The target is the Tir chaperone protein (CesT) from Pandoraea.

Target sequence: MQDLHSFHNVVGELLHHIGFFSFEPAPDQEVVSLDVEDRMSLHFGAIDQVSWFMLAEINETPTTDALAAALQANHLRADFRQPVFSLNDNGTLNCWMKMPLDGQDRTALADAFGELLDVAQALPAAN

Starting binder: QINKNAKKDYLAFLKIVEENWDKYSGPTQKKMKKAIEEAEKNIDDPSILFYSHLLLWLLLWEAQ

Structure prediction before any mutation:
Amino acid sequence: MQDLHSFHNVVGELLHHIGFFSFEPAPDQEVVSLDVEDRMSLHFGAIDQVSWFMLAEINETPTTDALAAALQANHLRADFRQPVFSLNDNGTLNCWMKMPLDGQDRTALADAFGELLDVAQALPAAN
Amino acid sequence: QINKNAKKDYLAFLKIVEENWDKYSGPTQKKMKKAIEEAEKNIDDPSILFYSHLLLWLLLWEAQ
């Protein structure tokens, strides 16, 4: 049985830092989702005993410039906390980041989340 | 879950933004006003409140 305690703790710390105080996951809940209708969806998910992910769904069809920018942003993938763009089957982009469960304080969690949002929001929009 | 307290959490965070208003640049204030106005228009929509809350947090984080 996978122990989700560390995952729930890190997501809870992040959400609390942002000001979302109502996080009470089920013991077996492996994914936490925050849906902003037609604008953005955020997902936090357990991967294994040492890692988890943050993912932002970009709910707009990307322009050609946005696709190029996303590919350029993927250029150097050296370690944890690098944002990675992916193209969904429906033609929309997501941006995700693999995170370690250990060795992170509240500031590091907030910085990683802010970077994810910044990178996801920086893509060129249609006119 | 998270959405059921969206209004409470948003209003609490808005207080922090308002208490520190003079510390933000003019361009940052303009973006914050836009997010606040959208939340006010849609005060009963948890998804829009959550989105405005997140934008305010991001603007605050970027201003550091």
């Amino acid at each position: 049985m996978q122990d989700l305690h560390s995952f729930h703790n890190v997501v809870g710390e992040l959400l609390h830092h942002i000001g979302f105080f109502s996080f009470e996951p089920a013991p077996d809940q492996e994914v936490v989702s925050l849906d902003v209708e037609d604008r953005m969806s955020l997902h936090f998910g357990a991967i294994d005993q040492v890692s988890w992910f943050m993912l932002a769904e970009i709910n707009e069809t990307p322009t050609t410039d946005a696709l190029a920018a996303a590919l350029q942003a993927n250029h150097l993938r050296a370690d944890f906390r690098q944002p990675v763009f992916s193209l969904n089957d429906n033609g929309t982009l997501n941006c995700w980041m693999k995170m370690p469960l250990d060795g992170q304080d509240r500031t590091a969690l907030a910085d990683a989340f802010g970077e994810l949002l910044d990178v996801a929001q920086a893509l060129p929009a249609a006119n | 879950q998270i959405n059921k307290n969206a209004k409470k959490d948003y209003l609490a965070f808005l207080k922090i933004v308002e208490e520190n208003w003079d510390k933000y640049s003019g361009p940052t204030q303009k973006k914050m006003k836009k997010a606040i106005e959208e939340a006010e228009k849609n005060i009963d929509d948890p998804s829009i409140l959550f989105y405005s809350h997140l934008l305010l947090w991001l603007l605050l984080w970027e201003a550091q």

All structures and binding outcomes here are computed predictions, untested by experiment.

## Step 1: Glu38Arg

The binder's Glu38, in helix 2, grazes target Arg39. With Glu38Arg, the predicted hold on the target loosens. No reliable bound arrangement emerges, so contacts cannot explain why. The starting binder remains the template, the best design so far.

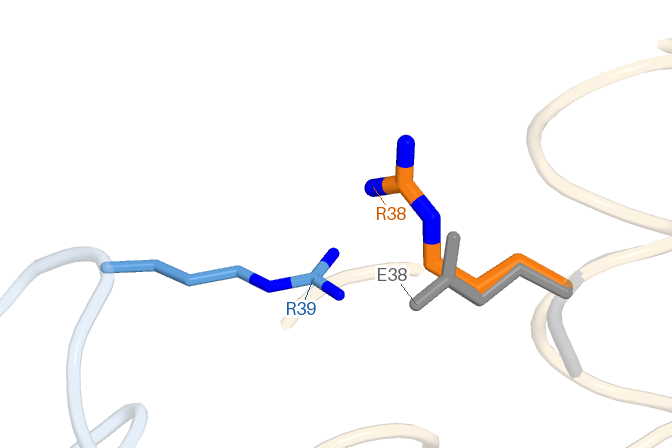
Glu38Arg overlaid on the template's pose near target Arg39, with the old side chain gray, the new orange and the target blue. Dashes in these pictures mark polar contacts in a single prediction; only those that persist from model to model count as bonds in the text.

## Step 2: Asp9Gln and Tyr51Gln

Asp9, in helix 1, touches target Phe20 and hydrogen-bonds to the Phe21 backbone; Tyr51, in helix 3, meets target Val36 and Arg39. Were both to become glutamine, the expected result would be a large loss of binding. The binder cannot be placed reliably, and either substitution could be responsible.

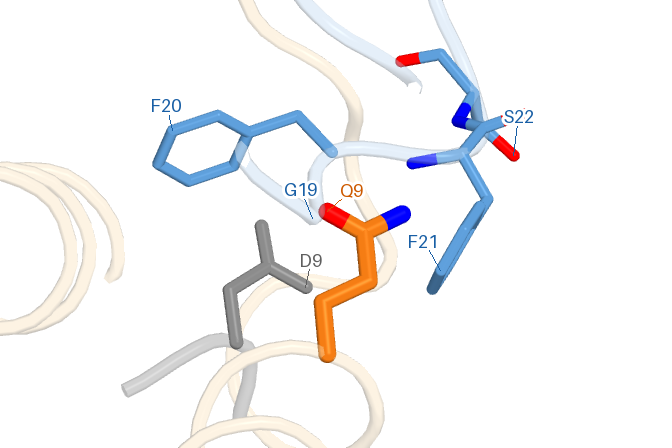
Asp9Gln beside target Phe20, Phe21 and Ser22.

## Step 3: His53Tyr and Glu62Leu

In helix 3, His53 hydrogen-bonds to the target's Ile18 backbone and touches Gly19 and Phe20, while Glu62 lies near the like-charged target Asp118. This pair is predicted to be highly detrimental. The complex becomes uncertain, perhaps because tyrosine cannot reproduce histidine's bond, though neither change is isolated.

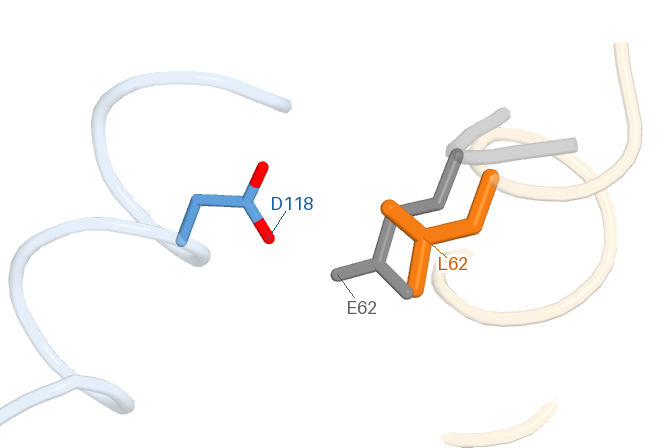
Glu62Leu overlaid on the template's pose near target Asp118.

## Step 4: Phe50Ile

Phe50, in helix 3, rests against target Phe20, Leu34 and Val36. With Phe50Ile, the modelled hold tightens greatly, and this variant becomes the template. Isoleucine keeps the Phe20 and Leu34 contacts, and binder Gln1 and Ile2 now reach target Phe23. A smaller hydrophobic side chain may let the binder settle better.

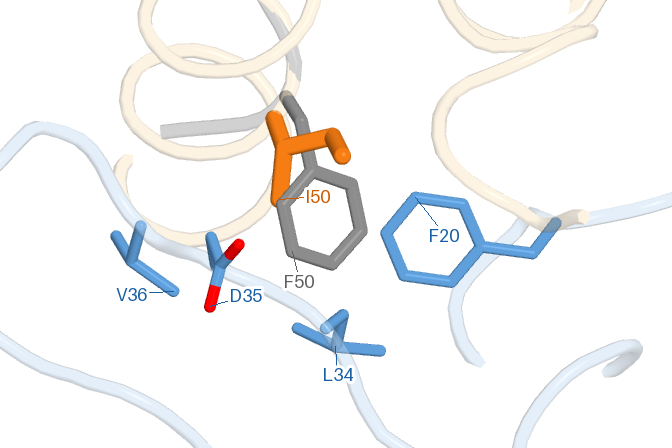
Phe50Ile among target Phe20, Leu34 and Val36.

## Step 5: Asn5Pro and Trp57Phe

Asn5, in helix 1, touches target Ser22; Trp57, in helix 3, spans target His17, Ile18, Ala110, Phe113 and Gly114. Were the binder to take both substitutions, predicted binding would fall sharply. No dependable pose remains. Proline may disturb the helix, and phenylalanine may cover too little surface.

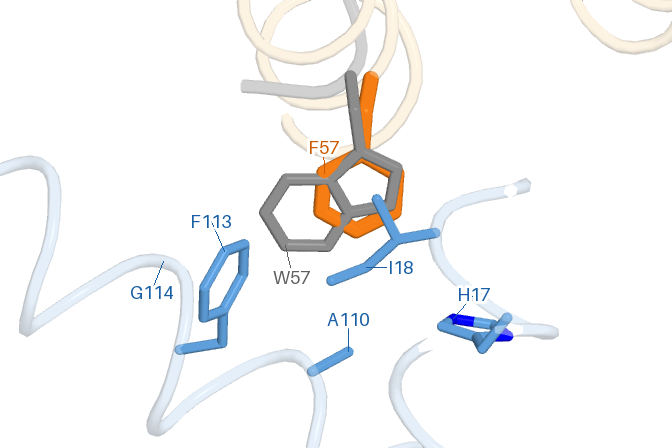
Trp57Phe near target His17, Ile18 and Phe113.

## Step 6: Ala12Ser and Phe13Lys

In helix 1, Ala12 contacts target Phe21, and Phe13 brushes target Ile18, Gly19 and Phe21. Together, these substitutions are predicted to be very harmful. The binder's placement becomes unclear, possibly because polar side chains suit the Phe21 ring poorly.

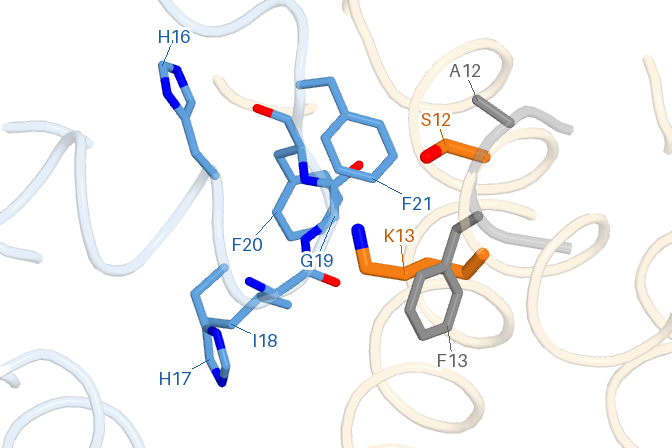
Ala12Ser and Phe13Lys overlaid on the template's pose beside target His16 through Phe21.

## Step 7: Ile50Val and Leu58Met

Ile50 meets target Phe20 and Leu34; Leu58, further along helix 3, meets target Leu117. With both substitutions, the computed hold is essentially unchanged, and the template stays. The new residues keep the same partners, as is plausible for conservative hydrophobic exchanges.

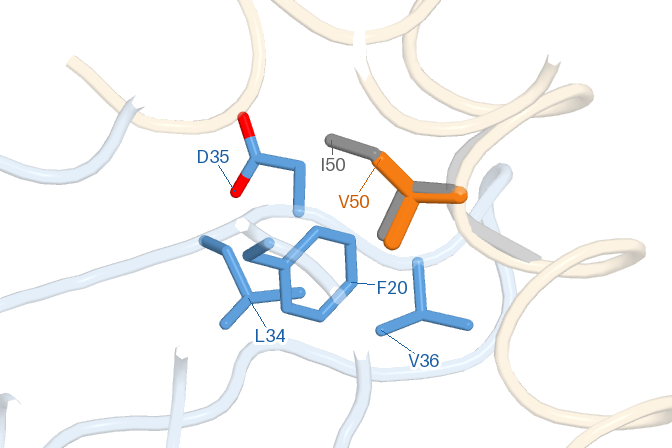
Ile50Val beside target Phe20 and Leu34.

## Step 8: Trp57Ile

Trp57 bridges the target helices carrying Ile18 and Phe113. Were it to become isoleucine, a large loss of binding would be expected. No convincing complex forms, suggesting that this site needs the broad indole ring.

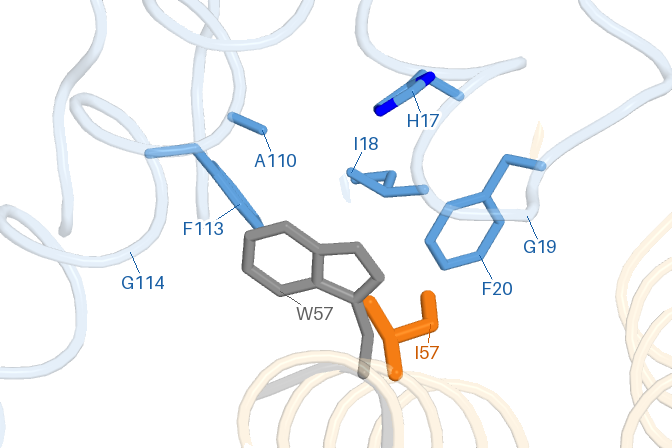
Trp57Ile facing target Ile18, Ala110 and Phe113.

## Step 9: Pro27Glu

Pro27, in helix 2, has no consistent target contact. Pro27Glu is predicted to be neutral and is not kept. Glutamate finds no partner either, probably because the position lies outside the interface.

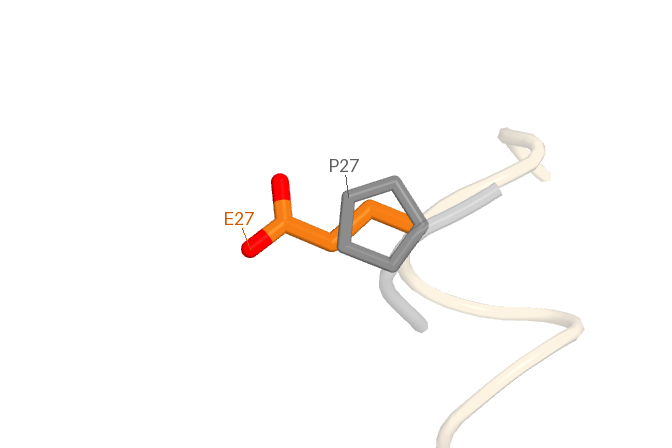
Pro27Glu, with no target residue close enough to draw.

## Step 10: Trp57Phe and Leu58Ser

Trp57 covers the target patch around Ile18 and Phe113, and Leu58 touches target Leu117. With this pair, the predicted hold loosens. Phe57 retains only target His17 and Ile18, Ser58 has no steady partner, and binder Trp61 shifts toward target His17 and Thr107. Reduced hydrophobic coverage is a likely cause.

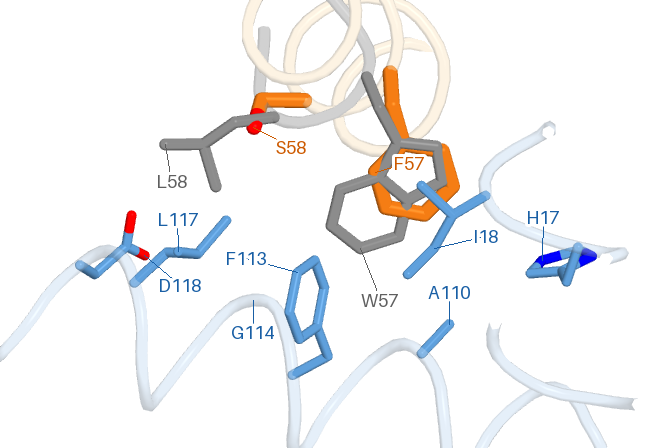
Trp57Phe and Leu58Ser opposite target Ile18, Phe113 and Leu117.

## Step 11: Trp61Arg

Trp61, late in helix 3, hydrogen-bonds to target Asp111 and lies against Gly114. Were it replaced by arginine, modelled binding would hardly change, so the template stands. Arg61 only skims the surface, but its charge near target Asp111 and Asp118 may offset the lost packing.

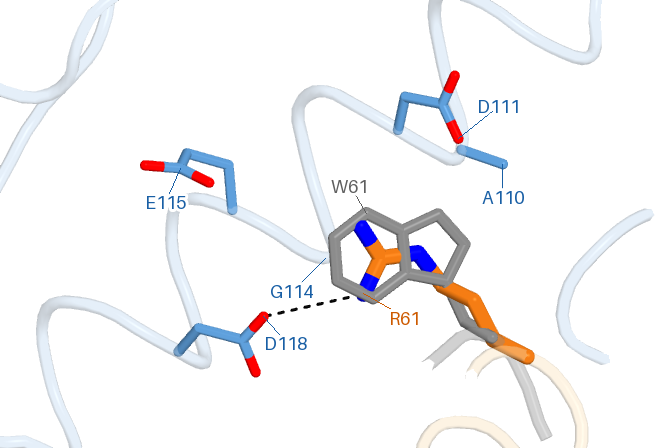
Trp61Arg near target Asp111, Gly114 and Asp118.

## Step 12: Tyr51Ser

Tyr51 here contacts target Val36, Glu37 and Arg39, hydrogen-bonding to the last. Tyr51Ser is predicted to be strongly detrimental. Serine still touches Val36 and bonds to the Glu37 backbone, but loses Arg39, apparently lacking the ring's reach.

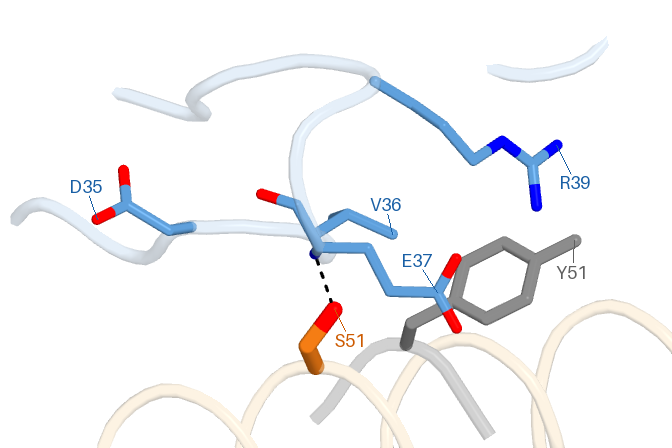
Tyr51Ser beside target Val36, Glu37 and Arg39.

## Step 13: Leu58His and Glu62His

Leu58 leans on target Leu117, and Glu62 sits near target Asp118. With histidine at both positions, the predicted hold tightens, giving a new template. His58 keeps the Leu117 contact and bonds to the target's Gly114 backbone, and both histidines hydrogen-bond to Asp118. Offering donors to this carboxylate probably helps, though their shares are not separated.

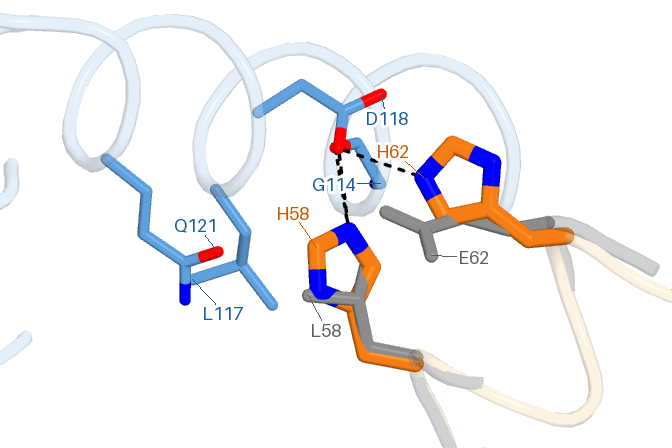
Leu58His and Glu62His near target Gly114, Leu117 and Asp118.

## Step 14: Leu54Ile and Trp61Lys

Leu54, in helix 3, nestles among target Phe20, Val36 and Phe113; Trp61 meets target Asp111 and Gly114. Were both substitutions made, computed binding would drop steeply. Ile54 keeps only Phe20, while Lys61 touches target Ala110 and forms a salt bridge with Asp111. Since position 61 tolerated arginine, isoleucine's different branching is the likelier culprit, though it is not tested alone.

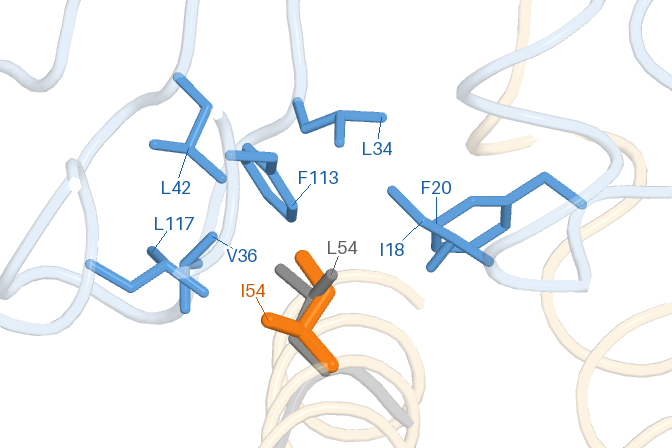
Leu54Ile among target Phe20, Val36 and Phe113.

## Step 15: Glu38Arg and His62Glu

Glu38 now lies near the like-charged target Glu37, and His62 bonds to target Asp118. This pair is predicted to be beneficial, and both enter the template. Arg38 forms a salt bridge with Glu37, which binder Ile48 now touches too, perhaps outweighing the restored repulsion between Glu62 and Asp118. Glu38Arg alone hurt in step 1, so its value may depend on the surrounding substitutions.

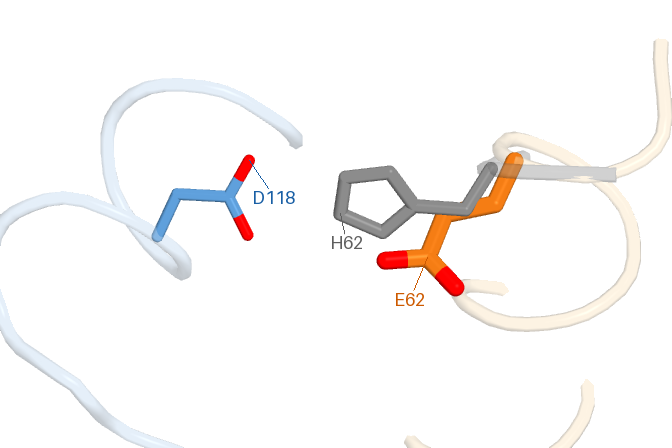
His62Glu beside target Asp118.

## Step 16: Phe13His

Phe13 rests on target Phe21. With Phe13His, the modelled hold loosens greatly. Histidine merely brushes target Ile18, Gly19 and Phe21, suggesting that a smaller, more polar ring covers this loop poorly.

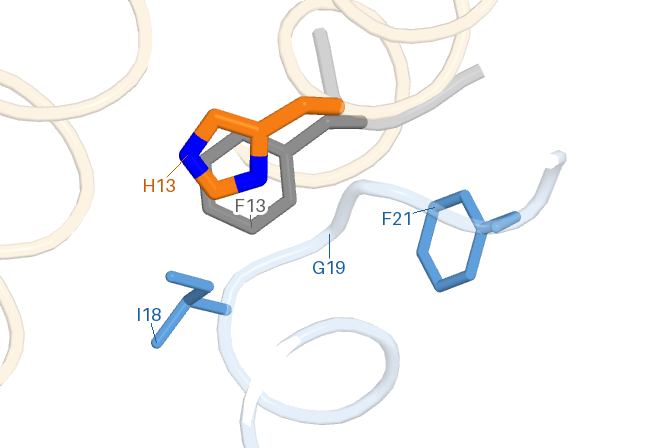
Phe13His near target Ile18, Gly19 and Phe21.

## Step 17: Tyr51Ile

Tyr51 contacts target Val36, Glu37, Arg39 and Leu123. Were it to become isoleucine, the expected result would be a loss of binding. Ile51 keeps only Val36 and Glu37, and binder Ser47 loses its backbone bond to Glu37, with Ile48 also letting go. Hydrophobicity without tyrosine's reach seems insufficient.

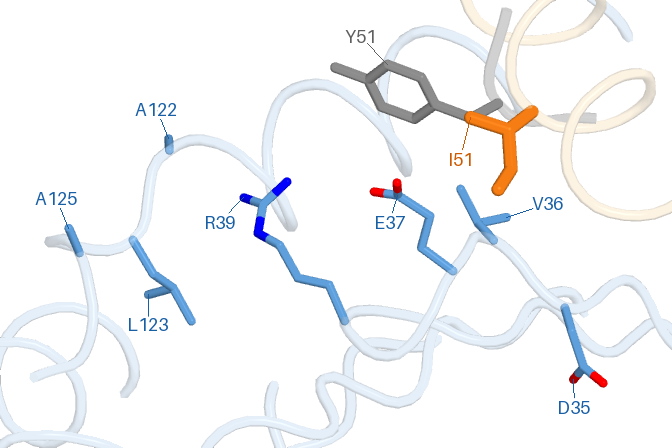
Tyr51Ile near target Val36, Glu37, Arg39 and Leu123.

## What the predictions favor

The best design comes from step 15 and differs from the start by Glu38Arg, Phe50Ile and Leu58His. Its modelled interface is confident, and its predicted binding is far better.

Final binder: QINKNAKKDYLAFLKIVEENWDKYSGPTQKKMKKAIERAEKNIDDPSILIYSHLLLWHLLWEAQ

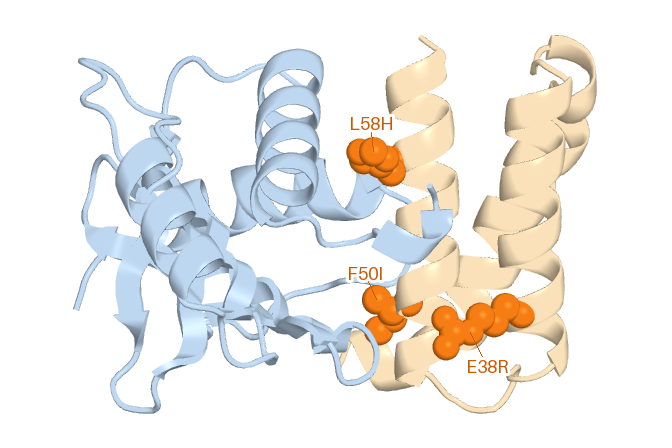
The final complex, with the target pale blue, the binder pale orange and side chains that differ from the start as orange spheres.

The predictions favor a largely hydrophobic face on binder helix 3: compact isoleucine or valine at 50 against target Phe20 and Leu34, tyrosine at 51 reaching target Arg39, and tryptophan at 57 spanning target Ile18 and Phe113. Helix 1 does best with Phe13 against target Phe21. The binder's Leu54 and its backbone-bonding Asp9 and His53 also look worth keeping, although that evidence comes from paired substitutions.

Around this core, the target's acidic residues appear to reward complementary partners: binder His58 for Asp118 and, in a suitable background, binder Arg38 for Glu37. Position 27 accepts glutamate, and 61 accepts arginine. The predictions argue against bulky phenylalanine at 50, smaller residues at 51 or 57, and polar replacements at 13.